# Fitting a nanobody to a SiaC family protein

The target is a SiaC family regulatory phosphoprotein domain-containing protein from Cytophagales, possibly just one domain of it. The site is a mostly helical surface with an adjoining loop, and the binder is a 119-residue nanobody.

Target sequence: MISAINYSINPAIVSLLADQFIEPTLNTPYVKYEKRSNYLVIKGTSTRDNMDHFYDRVMGEFKRNIKSKNTGVLHLNFKTFNTSTAKVLFDLFRYLRDAQYAGQRVAIQWDVYDSEPEMVDTARDFAELFDLKIKIK

Starting nanobody: QVQLQESGGGLVQAGGSLRLSCAASGSDFIVLGMGWYRQAPGKLRELVAAIDVLGGTNYADSVKGRFTISRDNAKNTVYLQMNSLKAEDTAVYYCNAKVLIGPRTLNYWGQGTQVTVSS

Structure prediction before any mutation:
């Protein structure tokens, strides 16, 4: 009762507000957000329709806290993603470029599944397009 | 997939102007950048002008000050305004689009449009 009533909409949204995580599904990723350190982890498959709605709150909080704390750490480990996720990443990386140009500290690590080696090219393309340093592993 | 439709080529006298356009159409893609390349007979295809989704532009030295690239993001369309045309600008002009489809970056090319500058 307390968790459902206090948040009224979705238990996964509650986990985002409290330095918690979202459990993965077949088509949505694991998400971990550590508010104090402004550290965002996204891992797995990101292919549900309208992934912008899935990411809206966590991306908003991550971006806002980069501005207020002058730092953000992003850790990506996608198995795969669809174009709606690509749009979210495009918007996020544009924000990160602007934040870095404004002197804010941005650290990005993109881990690649052994089974998806082509993701290296995608990470490099994002780094080049947005003029961001990405540690690719 | 993505299809590119070019228009605006033709025959023009030296000193004249032409405006090329290229529209990207299809489903489920993000345009990262668009541009124009050209190829004259017996020569390699060369970049003329490009504009990325962030507004950054790049021009070949031979066209700076004469050609202007611009885009309409809502229509996924790029334009090349070509002024003060010279005989050496005669070539087939190809539209290029770099797009993102899911996790993959892909390059698409138009069919080419002929620009001929007569003296």
């Amino acid at each position: 009762m307390i968790s459902a009533i206090n948040y009224s909409i979705n238990p996964a949204i509650v986990s985002l507000l409290a330095d918690q995580f979202i459990e993965p599904t077949l088509n949505t990723p694991y998400v971990k957000y550590e508010k104090r350190s402004n550290y965002l982890v996204i891992k797995g498959t990101s292919t549900r329709d309208n992934m912008d709605h899935f990411y809206d709150r966590v991306m908003g909080e991550f971006k806002r806290n980069i501005k207020s704390k002058n730092t953000g750490v992003l850790h990506l480990n996608f198995k795969t993603f669809n174009t709606s996720t690509a749009k979210v990443l495009f918007d996020l990386f544009r924000y990160l470029r602007d934040a870095q140009y404004a002197g804010q500290r941005v650290a990005i690590q993109w881990d690649v599944y052994d089974s998806e080696p082509e993701m290296v090219d995608t990470a490099r393309d994002f780094a080049e397009l947005f003029d961001l340093k990405i540690k690719i592993k | 997939q993505v299809q590119l439709q070019e228009s605006g080529g033709g025959l023009v006298q030296a000193g004249g102007s032409l405006r090329l356009s290229c529209a990207a159409s299809g489903s489920d893609f993000i345009v990262l950048g668009m541009g124009w390349y050209r190829q004259a007979p017996g020569k390699l295809r060369e970049l003329v002008a490009a504009i990325d989704v962030l507004g950054g532009t790049n021009y070949a030295d031979s066209v700076k000050g004469r050609f202007t690239i611009s885009r309409d993001n809502a229509k996924n369309t790029v334009y090349l305004q070509m002024n003060s045309l010279k005989a050496e600008d005669t070539a087939v002009y190809y539209c290029n689009a770099k797009v993102l489809i899911g996790p993959r970056t892909l390059n698409y090319w138009g069919q080419g449009t002929q620009v001929t500058v007569s003296s």

Every structure and binding outcome here comes from computation rather than experiment. Numbering runs sequentially along each chain, not by an antibody scheme.

At the start, the nanobody's CDR1 and CDR2 loops cover target Thr83, Ala86 and Lys87, plus a hydrophobic patch of Phe90, Leu129 and Phe130. CDR3 spans target Phe81, Met119, Thr122, Asp125 and Phe126. Each candidate is built from, and compared with, the best design so far: the parent.

## p.Pro103Ser

Does the p.Pro103Ser candidate bind more tightly than its parent?

Result: Yes, it is predicted to bind more tightly, and it becomes the parent.

In CDR3, proline rests against target Phe81 and Met119 and makes a backbone hydrogen bond to Thr122. Serine keeps all that, adding a hydrogen bond to target Thr80 and a backbone-to-backbone bond with Phe81. Proline lacks a backbone NH, so supplying one plausibly lets the two loops pair.

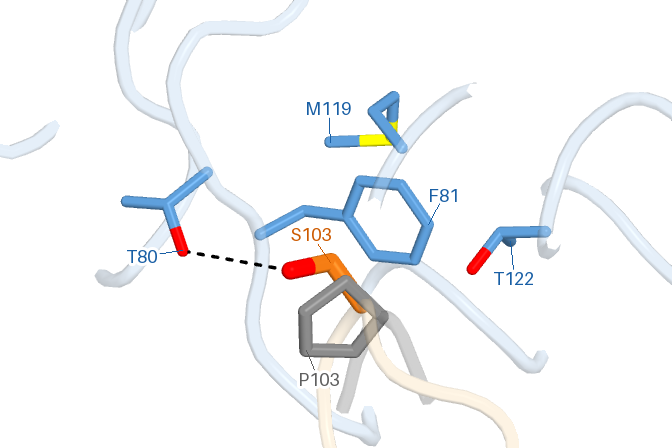
The p.Pro103Ser replacement, with the old side chain gray, the new one orange, and target Thr80, Phe81, Met119 and Thr122 blue. Dashes in these pictures mark polar contacts in a single prediction; the text goes by what most predictions agree on, which may be fewer bonds.

## p.Ser103Leu

If p.Ser103Leu is the only difference from the parent, does binding stay the same?

Result: No, predicted binding drops sharply. Ser103 stays.

Leucine touches target Thr80, Phe81, Glu116 and Met119, but gives up the hydrogen bonds to Thr80 and Phe81. Its bulk may hold the two backbones apart.

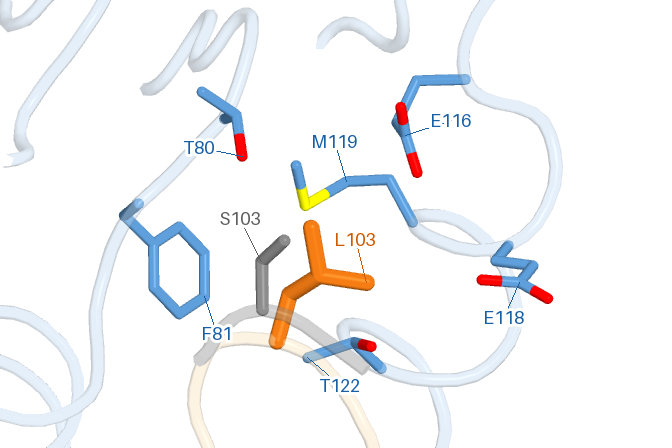
The p.Ser103Leu replacement beside target Thr80, Phe81, Glu116 and Met119.

## p.Lys98Pro and p.Gly102Leu

Do p.Lys98Pro and p.Gly102Leu together enhance affinity?

Result: No, modelled affinity is greatly diminished. Neither is kept.

Both sit in CDR3. Proline removes the lysine's salt bridge to target Asp125. Leucine trades the glycine's backbone bond to target Thr83 for one to Thr80 and leans on Asn82. Binder Asp28, Ile30 and Leu100 also lose contacts, though Arg104 gains a salt bridge to target Glu116. Lost charge pairing, a reshaped loop, or both could be responsible.

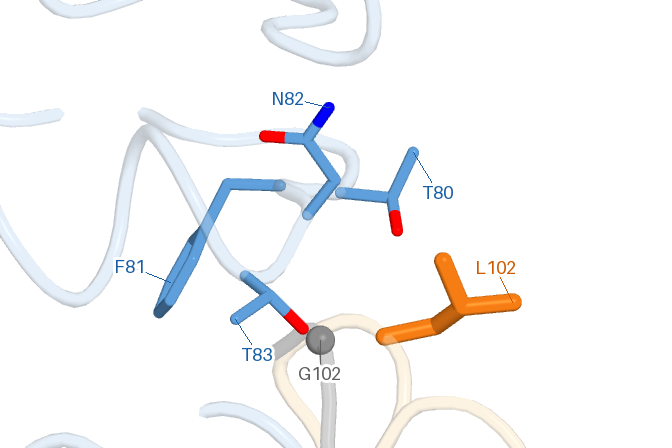
The p.Gly102Leu replacement with target Thr80, Phe81, Asn82 and Thr83.

## p.Ile101Pro

Should p.Ile101Pro be a worry or a welcome change?

Result: A worry, as binding is predicted to worsen. The parent stands.

Either residue at this CDR3 position only grazes target Thr83. With proline, however, binder Ile30 loses touch with target Thr83, and binder Leu32 with target Phe90. Proline's constrained backbone may alter how the neighboring CDR1 sits.

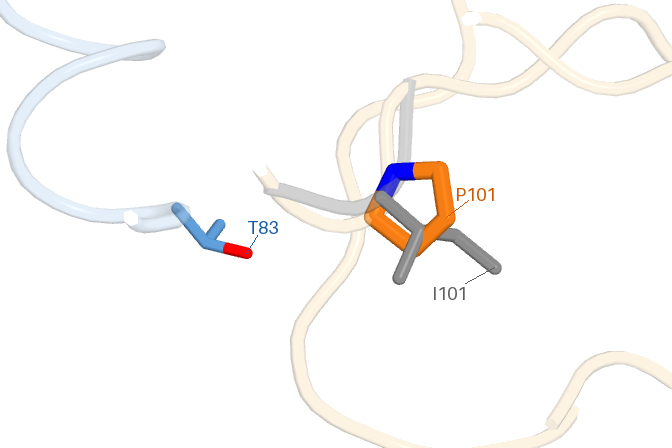
The p.Ile101Pro replacement near target Thr83.

## p.Asp52Thr and p.Thr105Ser

If the binder carries p.Asp52Thr and p.Thr105Ser, does binding get stronger?

Result: Yes, it is expected to strengthen. This is the new parent.

In CDR2, Thr52 lies against target Leu129 as aspartate did, but brings no charge to that greasy surface. In CDR3, Ser105 keeps the hydrogen bond to target Asp125, stops packing against it, and adds a backbone bond to Thr122. Binder Leu100 leaves target Ala86. Either replacement could explain the gain, since neither is tested alone.

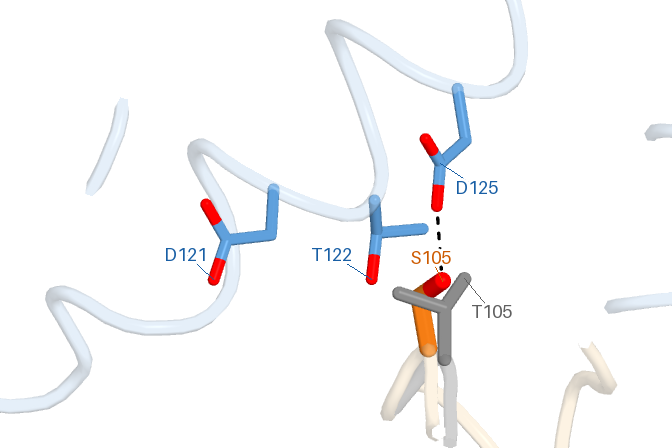
The p.Thr105Ser replacement with target Asp121, Thr122 and Asp125.

## p.Leu32Phe and p.Gly102Leu

Does a candidate with p.Leu32Phe and p.Gly102Leu hold the target more tightly?

Result: Seemingly not; its predicted grip loosens greatly. Both are dropped.

In the parent, CDR1's Leu32 nestles against target Phe90 and Leu129, while the backbone of binder Gly102 bonds to target Thr83. The candidate cannot be placed reliably on the target, so crowding by the larger side chains is only a guess.

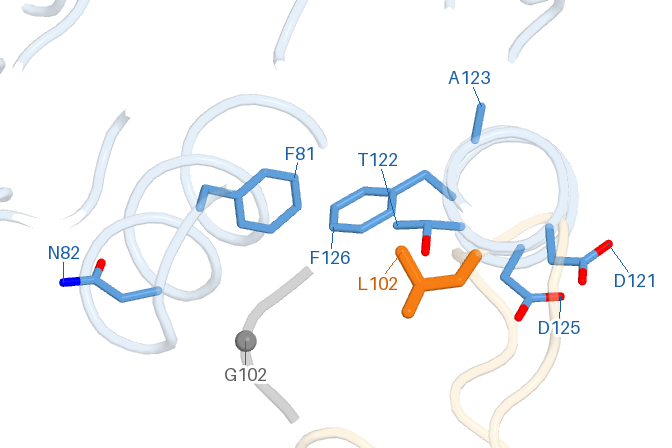
The p.Gly102Leu replacement laid onto the parent's pose, with target Phe81, Asn82, Thr122, Asp125 and Phe126.

## p.Lys98Val

Does the p.Lys98Val candidate bind more tightly than its parent?

Result: No, it is predicted to bind less tightly. Lys98 stays.

Lysine lies along target Asp125 and forms a salt bridge with it. Short, uncharged valine hardly reaches that residue, and renewed contact between binder Leu100 and target Ala86 does not compensate. This single replacement suggests that the charge pair matters.

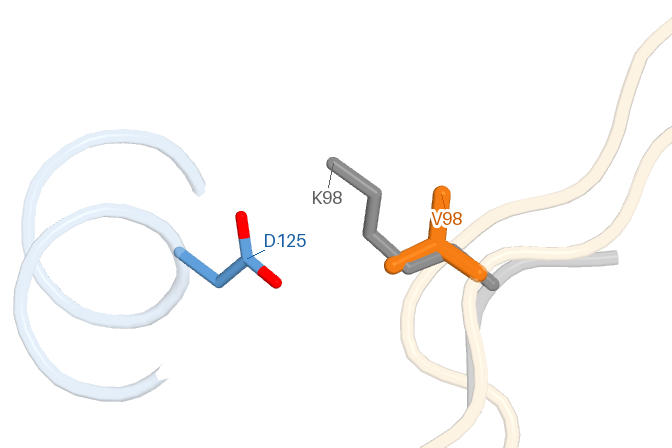
The p.Lys98Val replacement opposite target Asp125.

## p.Leu54Val and p.Ser103Gly

With p.Leu54Val and p.Ser103Gly as the only differences, does binding stay the same?

Result: Yes, computed binding is about the same. The parent is retained.

In CDR2, valine keeps leucine's contact with target Phe130 but not Phe90 or Leu129. Gly103 loses serine's packing and its bond to target Thr80, yet preserves the backbone bonds to Phe81 and Thr122. Those may be what counts at this position, although new packing by binder Ile30, Leu32 and Leu100 could mask a cost.

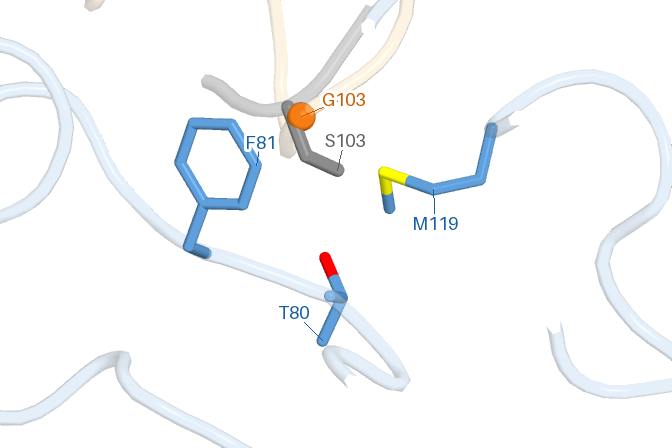
The p.Ser103Gly replacement with target Thr80, Phe81 and Met119.

## p.Asn107Asp

Does p.Asn107Asp enhance affinity over the parent?

Result: No, predicted affinity is comparable. Asn107 stays.

Neither residue at this CDR3 position makes lasting contact with the target, which probably explains why the added charge matters little. Binder Ile30 picks up target Phe90 without evident benefit.

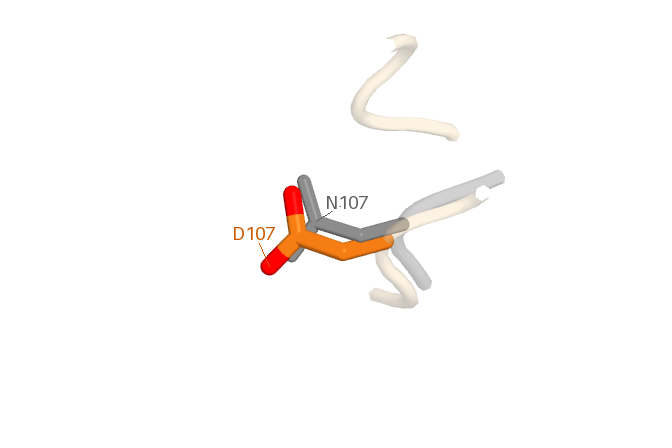
The p.Asn107Asp replacement, with no target residue close enough to draw.

## p.Leu32Tyr and p.Gly102Ser

Are p.Leu32Tyr and p.Gly102Ser cause for hope or for concern?

Result: Concern, as binding is predicted to be far worse. Neither is kept.

No trustworthy bound arrangement emerges, so the fate of the parent's contacts with target Phe90, Leu129 and Thr83 is unknown. Tyrosine may be too large for leucine's place, or the CDR3 backbone may need glycine's flexibility. The pair cannot separate these explanations.

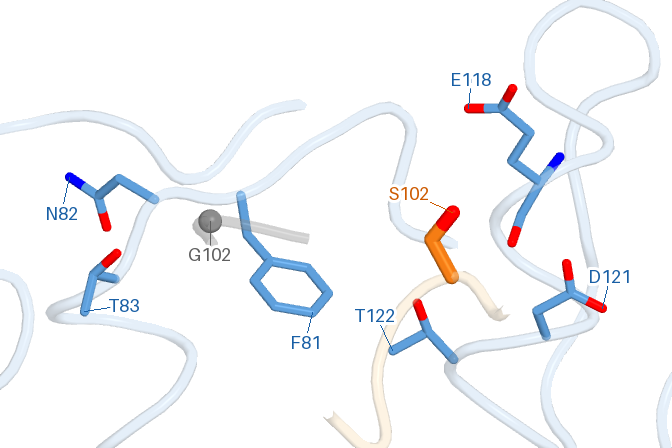
The p.Gly102Ser replacement laid onto the parent's pose, with target Phe81, Asn82, Thr83 and Thr122.

## p.Ser105Tyr

If the binder carries p.Ser105Tyr, does binding get stronger?

Result: No, it is expected to weaken instead. Ser105 stays.

Tyrosine presses against target Thr122, Asp125 and Phe126 and still hydrogen-bonds to Asp125. But the backbone bond to Thr122 disappears and the nanobody docks differently, suggesting that the ring does not fit the parent's arrangement.

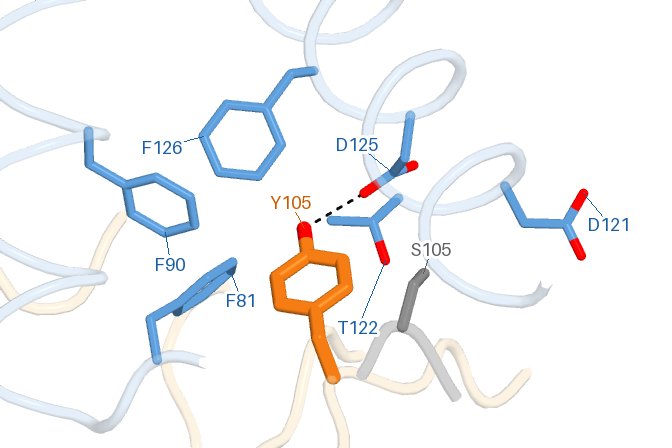
The p.Ser105Tyr replacement with target Phe81, Phe90, Thr122, Asp125 and Phe126.

## p.Arg104Lys

Does the p.Arg104Lys candidate hold on more tightly?

Result: Seemingly not; its modelled grip stays similar. Arg104 remains.

At this CDR3 position, arginine and lysine each form a salt bridge with target Glu118. Either long, positive side chain appears to serve.

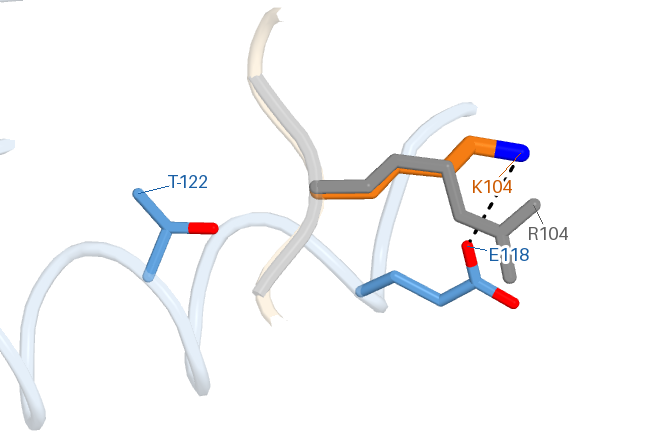
The p.Arg104Lys replacement near target Glu118 and Thr122.

## p.Ile30Gln

Does the p.Ile30Gln candidate bind more tightly than its parent?

Result: No, it is predicted to bind about as tightly. Ile30 stays.

In CDR1, isoleucine covers target Thr83, Ala86 and Lys87, whereas glutamine lies against Phe90. Binder Asp28, Val53 and Gly102 lose contacts while Leu32, Leu100 and Ser103 gain them, so the changes may roughly cancel.

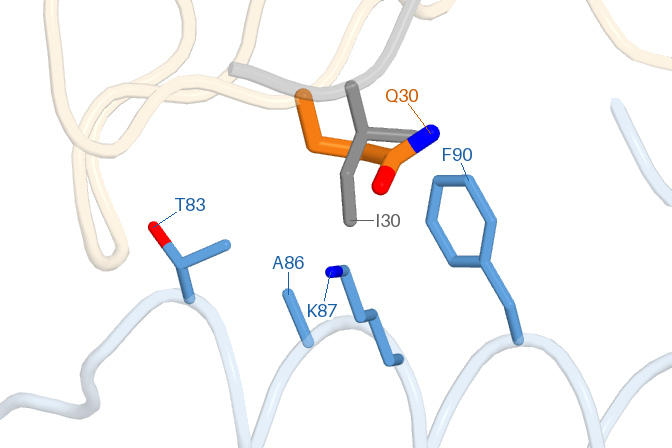
The p.Ile30Gln replacement with target Thr83, Ala86, Lys87 and Phe90.

## p.Leu32Gly

If p.Leu32Gly is the only change, does binding stay the same?

Result: No, computed binding decreases. Leu32 stays.

Glycine scarcely reaches target Phe90 and Leu129, leucine's packing partners. Binder Thr52 and Leu54 also let go of target Leu129, and binder Ser105 loses its backbone bond to target Thr122. Neighbors find new contacts, but these apparently cannot replace leucine's hydrophobic filling.

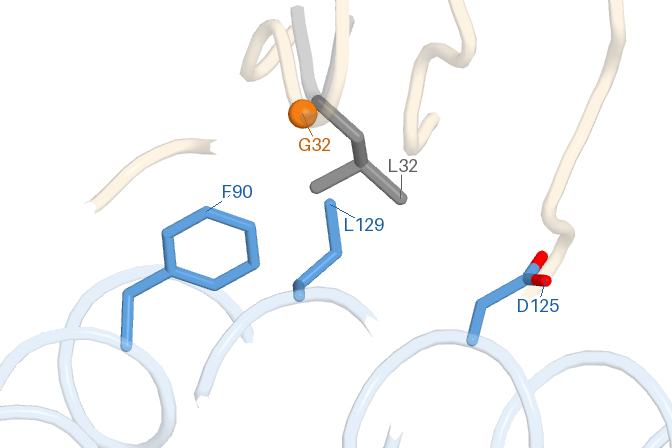
The p.Leu32Gly replacement with target Phe90, Asp125 and Leu129.

## p.Leu100Val

Does p.Leu100Val enhance affinity over the parent?

Result: Yes, predicted affinity is enhanced, and valine is carried forward.

In CDR3, leucine contacts target Phe126, while the shorter valine contacts Thr122. Binder Ile30 shifts from target Thr83 to Phe90, and binder Ser103 loses its hold on target Thr80. A compact side chain may seat the loop better, but the contacts alone do not explain the gain.

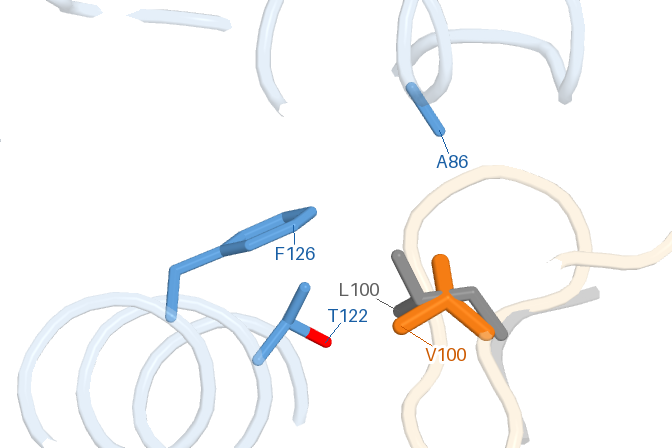
The p.Leu100Val replacement with target Ala86, Thr122 and Phe126.

## The resulting design

The best design combines p.Asp52Thr, p.Leu100Val, p.Pro103Ser and p.Thr105Ser. It is predicted to bind far better than the starting nanobody, with a confidently modelled interface.

Final sequence: QVQLQESGGGLVQAGGSLRLSCAASGSDFIVLGMGWYRQAPGKLRELVAAITVLGGTNYADSVKGRFTISRDNAKNTVYLQMNSLKAEDTAVYYCNAKVVIGSRSLNYWGQGTQVTVSS

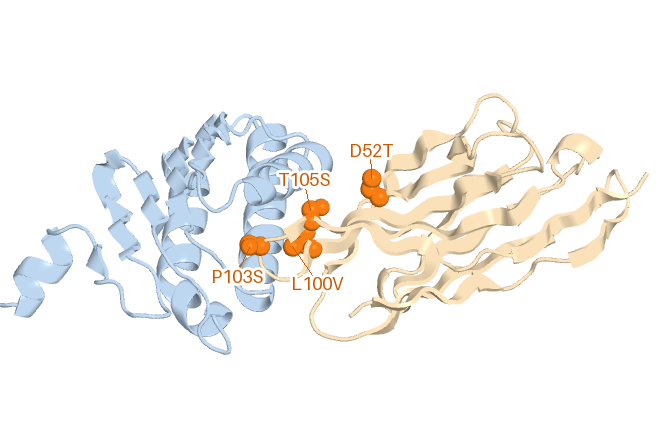
The whole final complex, with the target pale blue, the binder pale orange, and side chains that differ from the start as orange spheres.

## What this target wants

The predictions favor a compact CDR3 whose backbone can hydrogen-bond to target Phe81, Thr83 and Thr122. On the binder, that means valine at 100 and small residues at 103 and 105, with serine serving at both. Gly102 is safest left alone, although its replacements are only tested in pairs.

They also favor positive charges facing the target's acidic residues: binder Lys98 for target Asp125, and arginine or lysine at binder 104 for target Glu118. Target Phe90, Leu129 and Phe130 suit medium-sized hydrophobic side chains, supplied by binder Leu32, Val53 and Leu54, with uncharged Thr52 alongside. Binder positions 30 and 107 tolerate the changes tried.

The predictions argue against bulk at binder 103 or 105, proline at 101 or 103, removing the charge at 98, stripping the side chain from 32, and enlarging 32 and 102 together.